# Shaping a minibinder for a PIN domain protein

Our target is a PIN domain-containing protein from Candidatus Uhrbacteria.

Target sequence: MEENGKAFVVDASYVLAFLLPDEEREGAKDVFIRFIDHEIDFYSIPLLPFEVVNGLRMAIIRKRHDEQTTGKFLEDFLRLRIPLQEVSMEEVFAVSRAEGITVYDAAYLALARQRNAPLLSFDTHLRKFAVS

Starting binder: KKKKKKKLKGLTKRERELYLARRRVALRVLIRYGKYYLKTGSVTEEDKEFLKRRAEYVLRAAEEYGDDLGEEMKELREVLKELEEAVQ

Predicted starting complex, target first:
């Protein structure tokens, strides 16, 4: 089989779309299975785990899932071991100003640009920079 | 920079542990999707076919690597059987 490794930068919205059964976002499940099968690579920024954990906490608060179930989602996220990478703060600042987005969103986009890798996101402010 | 196909090469212990952990996640997530479809009662033939196709793929990959996933594999098969019966 032809080897064709491709790297993507993922944000929390994309990860949560895979982990949570009630977040049905087209394509995320298939792309994640390819990552799990090592056909593609994912990278992200150090902010990712905080945003994922916050999304899981919000699922409890909004009574979408109970604490026991959400604890299992957290276990699964930690087992994925998505590599977290440094991003230039100078570039994050520049991207934030140039695109009119928060520095938190800009960090994902800046990493994607640093690695020449497509961004995977369902976030409203990042979607226009993302591939589907 | 092209990634080589790793499941045909000898894997380090660390790589085997990582791959096992990720396959377990895949099985657990598919189980949860199936259980969610059963709970909501809103499952289409398209949903069932999608889940079956992905589950068959993941189950085959898990069997190829051969261990420690038996409980999750059994549970996924049970959920798939239940979904088949529920759509009737």
């Amino acid at each position: 089989m032809e080897e064709n490794g491709k790297a993507f930068v993922v944000d929390a919205s994309y990860v949560l779309a895979f982990l949570l059964p009630d977040e049905e976002r087209e394509g995320a499940k298939d792309v994640f299975i390819r990552f799990i099968d090592h056909e593609i690579d994912f990278y992200s920024i150090p902010l990712l785990p905080f945003e994922v954990v916050n999304g899981l906490r919000m699922a409890i608060i909004r009574k979408r899932h109970d604490e026991q179930t959400t604890g299992k989602f957290l276990e699964d996220f930690l087992r994925l071991r998505i590599p977290l990478q440094e991003v230039s703060m100078e570039e994050v600042f520049a991207v934030s100003r140039a695109e009119g987005i928060t520095v938190y969103d800009a960090a994902y986009l800046a990493l994607a640009r640093q690695r020449n890798a497509p961004l995977l996101s369902f976030d409203t402010h990042l979607r226009k920079f993302a591939v589907s | 920079k092209k990634k080589k196909k790793k499941k045909l090469k000898g894997l380090t212990k660390r790589e085997r542990e990582l791959y096992l952990a990720r396959r377990r996640v895949a099985l657990r997530v598919l189980i949860r999707y199936g259980k969610y479809y059963l709970k909501t009662g809103s499952v289409t033939e398209e949903d069932k076919e999608f889940l079956k196709r992905r589950a068959e793929y993941v189950l085959r990959a898990a069997e190829e690597y051969g261990d420690d996933l038996g409980e999750e594999m059994k549970e996924l098969r049970e959920v798939l059987k239940e979904l088949e019966e529920a759509v009737q």

Every structure and binding effect here is a computer prediction, not a measurement.

## 1. R32V

We begin in the binder's first helix with R32V, and predicted binding is improved. The arginine lies against target F73 and forms a salt bridge with target D76. Valine gives up the bridge, keeps F73 and adds target P21, suggesting that these nonpolar rings have no need of a long, charged neighbour. This candidate becomes the incumbent, the design we build on and compare against.

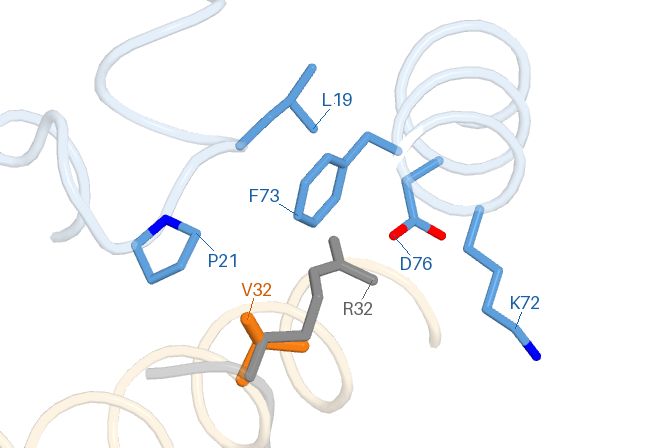
R32V near target P21, F73 and D76, with the old side chain gray, the new one orange and target residues blue. The close-ups each come from a single predicted structure, whose polar contacts are dashed; the text goes by what most predictions agree on, which may be fewer bonds.

## 2. R28A

One turn back, with R28A, computed binding goes down sharply. Arginine rests on target D76 and pairs with its charge, whereas alanine hardly reaches it. That pairing seems to outweigh any repulsion from target R79 nearby. We keep the arginine.

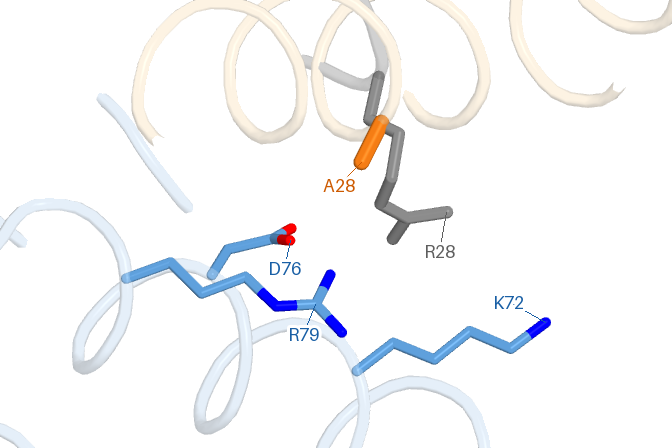
R28A beside target K72, D76 and R79.

## 3. T12G/V32N/Y36F

T12G/V32N/Y36F leaves predicted binding essentially unchanged. Binder position 12 is in a loop, with no lasting target contact either way. Asparagine at 32 keeps target P21 but loses F73, and phenylalanine at 36 meets target P21 and D22 just as tyrosine does. The incumbent stays.

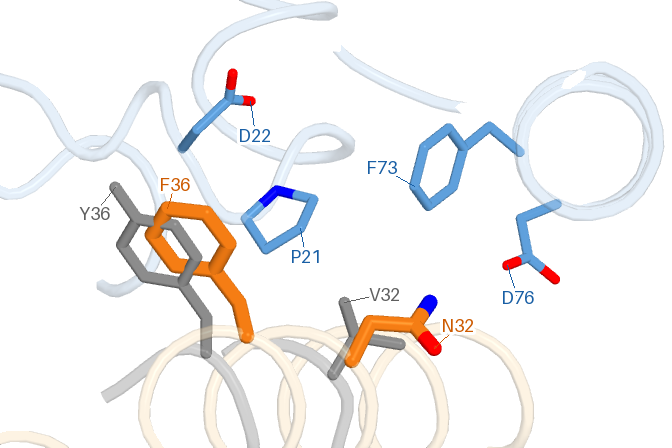
V32N and Y36F with target P21, D22, F73 and D76.

## 4. L18F

Now take L18F, early in the first helix: predicted binding is greatly reduced. Leucine sits against target R81, but with phenylalanine the binder cannot be placed reliably. Perhaps the rigid ring is too bulky, though we have no new contacts to check. Leucine remains.

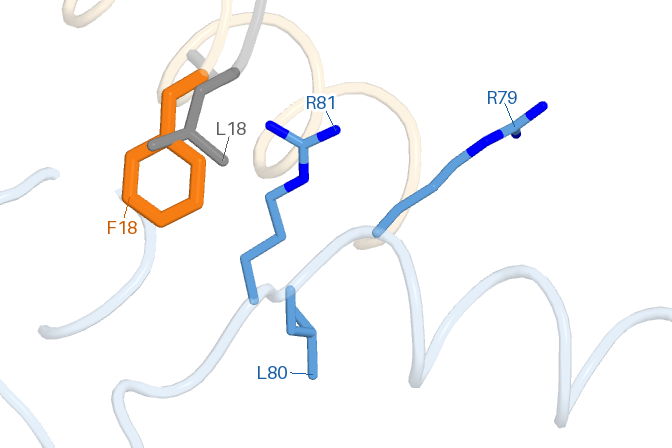
L18F near target R79, L80 and R81.

## 5. Y33W

With Y33W, computed binding holds about level. From the far end of the first helix, both rings touch target P21, E24 and K29. The larger one finds no new partner, and we do not carry it forward.

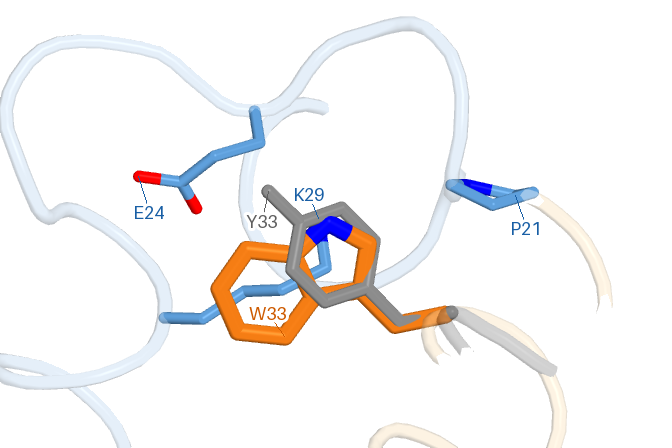
Y33W among target P21, E24 and K29.

## 6. L18M/V29P/L30F

For L18M/V29P/L30F, computed binding goes down steeply. In the incumbent, binder L18 meets target R81, binder V29 meets target F18 and K29, and binder L30 meets target I33. The candidate gives no trustworthy complex. Proline is a natural suspect, since it interrupts a helix's backbone hydrogen bonds, but we cannot separate it from its companions. The incumbent stands.

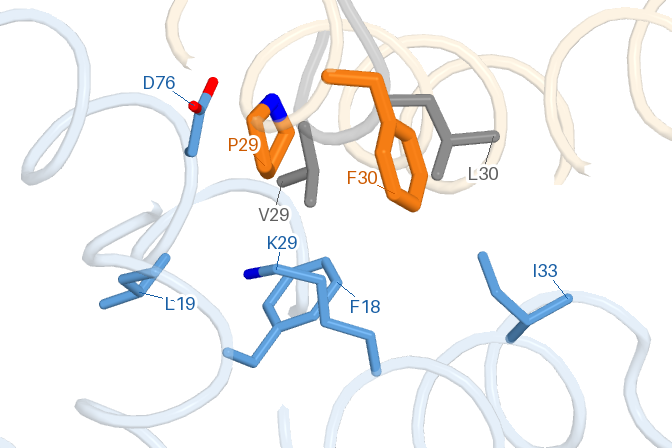
V29P and L30F with target F18, L19, K29 and I33.

## 7. A21E/L30F/R54K

Next comes A21E/L30F/R54K, and computed binding goes up. Where alanine simply touches target R79, glutamate forms a salt bridge. Phenylalanine at 30 keeps leucine's contact with target I33, and lysine at 54, in the second helix, preserves the bridge to target D30. Binder R28 also regains a bridge to target E75. The added charge pairs may explain the gain, but no replacement is tested alone. All three enter the incumbent.

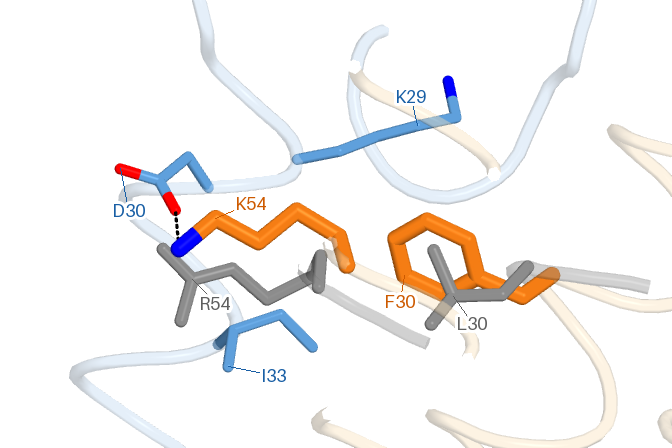
R54K and L30F beside target K29, D30 and I33.

## 8. K6A/V25A/Y36F

Predicted binding is reduced with K6A/V25A/Y36F. Binder position 6, in a loop, has no stable partner before or after. Valine at 25, midway along the first helix, touches target F18, D76, R79 and L80, while alanine reaches only D76 and R79. Phenylalanine at 36 keeps target P21 and D22 and adds H65. The lost hydrophobic packing looks like the cause, and we keep none of these replacements.

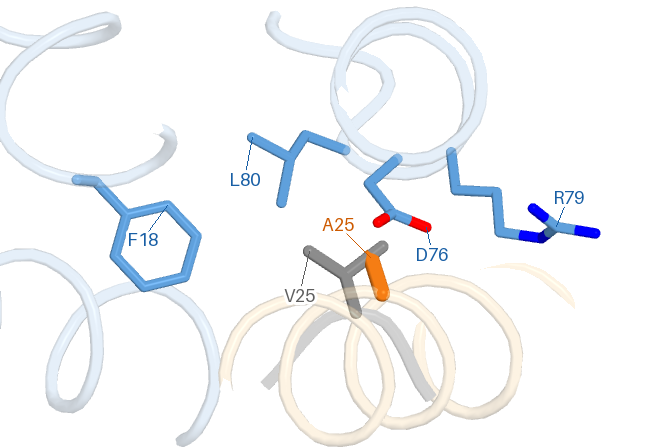
V25A with target F18, D76, R79 and L80.

## 9. V25A

Here is V25A alone, and again computed binding goes down. The same contacts with target F18 and L80 disappear. So this replacement is enough to do harm, probably because a lone methyl group cannot fill the space that branched valine occupies. Valine stays.

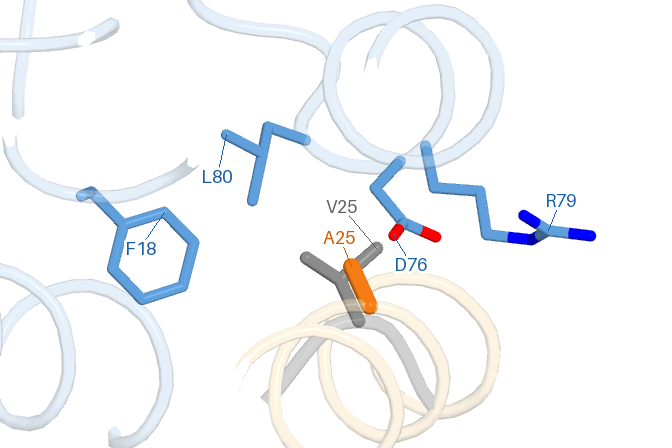
V25A on its own, among target F18, D76, R79 and L80.

## 10. Y19T/R23N/F30L

Y19T/R23N/F30L, all in the first helix, reduces predicted binding severely. In the incumbent, the tyrosine leans on target H38, the arginine touches target I36 and bridges to D37, and the phenylalanine covers target I33. With no dependable arrangement for the candidate, we cannot tell which replacement matters most. We set it aside.

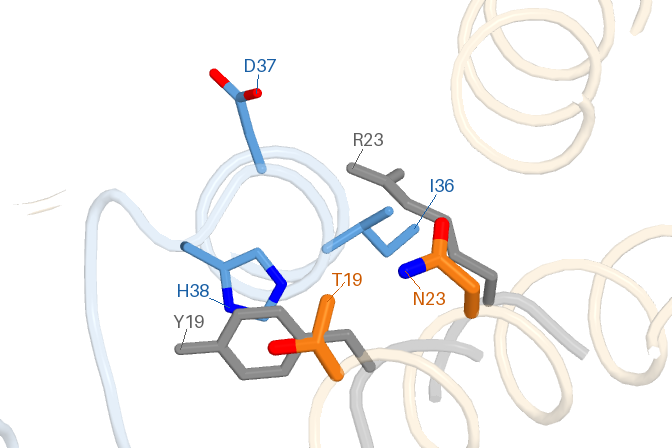
R23N and Y19T near target I36, D37 and H38.

## 11. E21Q

When we try E21Q, predicted binding is practically unchanged. The salt bridge to target R79 gives way to a hydrogen bond and packing against the same residue. A neutral polar partner apparently serves that arginine about as well as an acid. The incumbent keeps its glutamate.

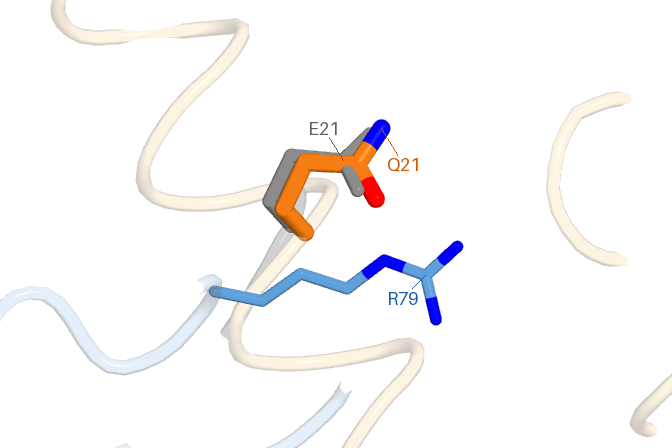
E21Q beside target R79.

## 12. Y19F

Y19F makes little difference to computed binding. Either ring rests on target H38, so the tyrosine hydroxyl appears dispensable. With nothing gained, tyrosine stays.

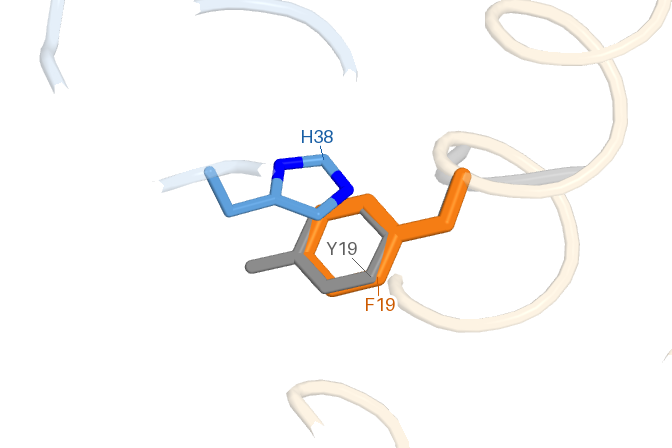
Y19F beside target H38.

## 13. K4M/R14E/A26V

With K4M/R14E/A26V, predicted binding is much the same. Binder positions 4, in a loop, and 14, in the first helix, make no persistent target contact in either form. Alanine at 26 only grazes target I33 and I36, while valine reaches target F18. Binder R28, however, loses its bridge to target E75, so gains and losses may cancel. The incumbent remains.

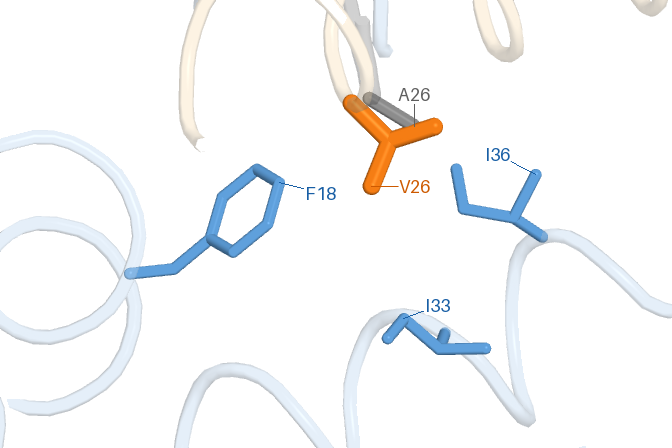
A26V among target F18, I33 and I36.

## 14. V32G/Y33S/F50H

Now consider V32G/Y33S/F50H: predicted binding is improved. Glycine at 32 merely brushes target P21, where valine meets both P21 and F73. Serine at 33 trades the ring's packing on target P21, E24 and K29 for a hydrogen bond to K29. In the second helix, histidine at 50 lets go of target D30. Meanwhile, binder Y37 gains a hydrogen bond to target E24.

The new hydrogen bonds may suit this charged patch, but with so much packing lost, the contacts do not fully explain the result. We carry all three replacements forward without crediting any one.

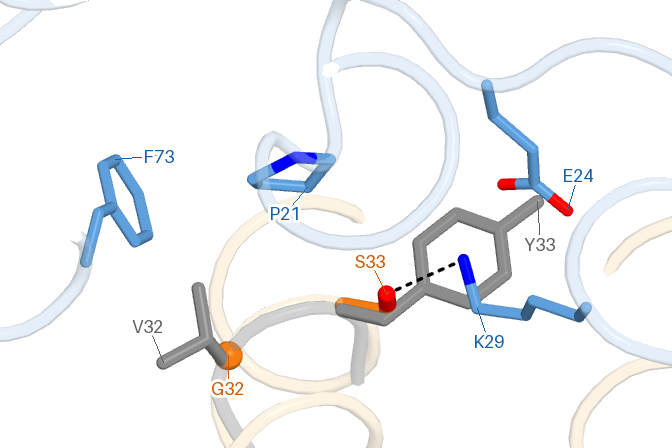
Y33S and V32G with target P21, E24, K29 and F73.

## 15. R23L/G32N/S33Y

Computed binding goes down for R23L/G32N/S33Y. Leucine at 23 loses arginine's bridge to target D37 and most of its contact with I36. Asparagine at 32 settles against target P21. The restored tyrosine swaps serine's bond to target K29 for its former packing, plus hydrogen bonds to the target backbone at A17 and F18. Binder R28 also parts from target E75. Lost salt bridges may outweigh the added contacts, and we keep the incumbent.

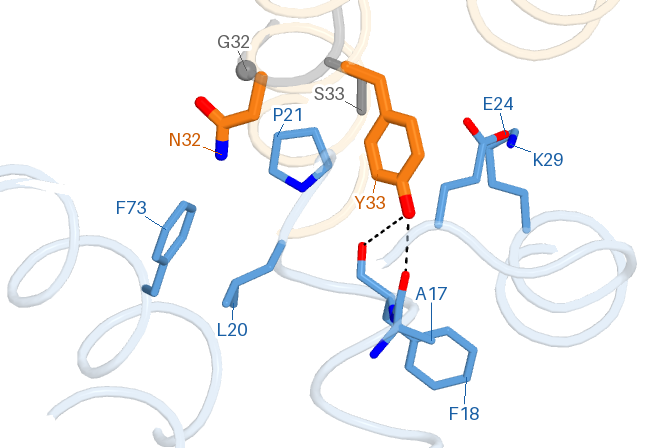
S33Y and G32N near target A17, F18, P21, E24 and K29.

## 16. R22K/Y36N/L51E

With R22K/Y36N/L51E, predicted binding is strongly reduced. Binder R22, in the first helix, lies against target F35, I36 and L80 and hydrogen bonds to the backbone of L80 and R81. Lysine has the same charge, yet loses F35 and those bonds. Asparagine at 36 keeps target P21 but drops D22, while glutamate at 51 turns a faint contact with target K29 into a salt bridge. The missing guanidinium group, arginine's flat hydrogen bond donor, is a plausible cause, though not an isolated one. Nothing is kept.

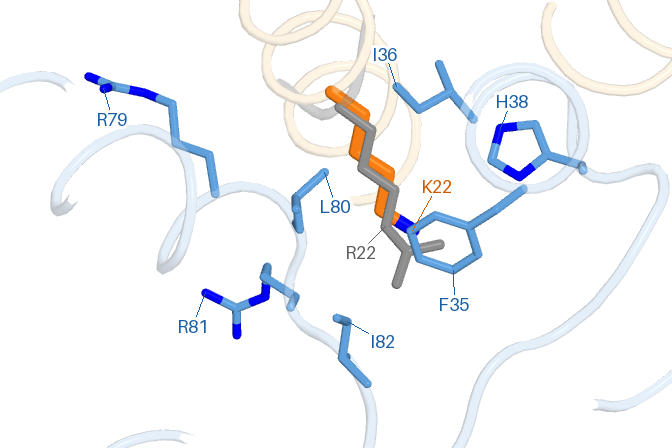
R22K among target F35, I36, L80 and R81.

## 17. L11H/E21Q/R22G

L11H/E21Q/R22G sends computed binding far down. Binder position 11, in a loop, has no regular target contact either way, and glutamine at 21 engages target R79 as it does when tolerated alone. Glycine at 22 loses the backbone bonds and nearly all the packing, leaving a glancing touch on target I36. Losing the arginine is therefore the likeliest cause. The incumbent holds.

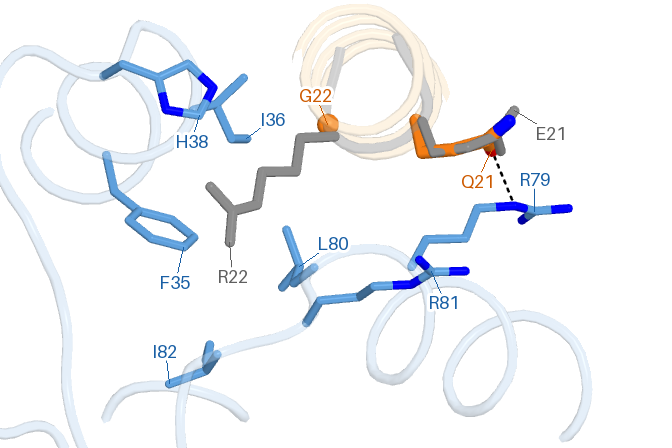
R22G and E21Q with target F35, I36, R79, L80 and R81.

## What this target wants

Our best design is candidate 14, which carries A21E/L30F/R32G/Y33S/F50H/R54K relative to the start. Its predicted binding is greatly improved, and its interface is modelled with confidence.

Final binder: KKKKKKKLKGLTKRERELYLERRRVALRVFIGSGKYYLKTGSVTEEDKEHLKRKAEYVLRAAEEYGDDLGEEMKELREVLKELEEAVQ

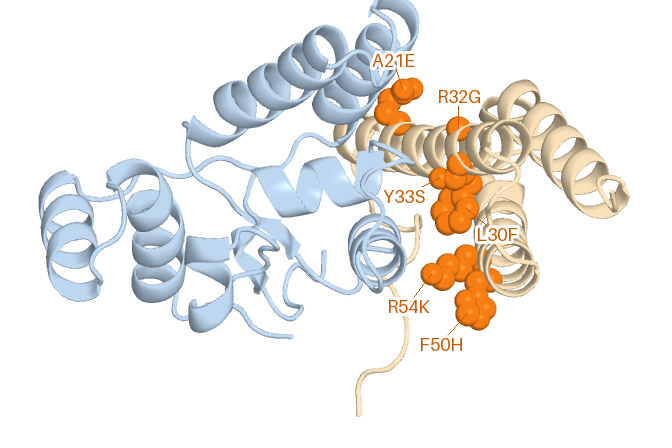
The final complex, with the target pale blue, the binder pale orange and side chains that differ from the start as orange spheres.

The predictions favor an interface carried mainly by the binder's first helix. They point to arginine at 22 for the backbone of target L80 and R81, arginine at 28 for target E75 and D76, and valine at 25 against target L80. Binder L18 and V29 supply aliphatic packing, and binder R23 pairs with target D37, though the evidence at 23 and 29 comes only from combined replacements. From the second helix, binder K54 pairs with target D30, while binder Y57 and V58 cover target I33.

There is latitude at binder 19, for tyrosine or phenylalanine, and at 21, for glutamate or glutamine. Small residues at binder 32 and 33 are favored in combination with histidine at 50. The predictions argue against alanine at binder 25 or 28, phenylalanine at 18 and the original arginine at 32, and, less directly, against proline at 29 or giving up arginine at 22, even for lysine.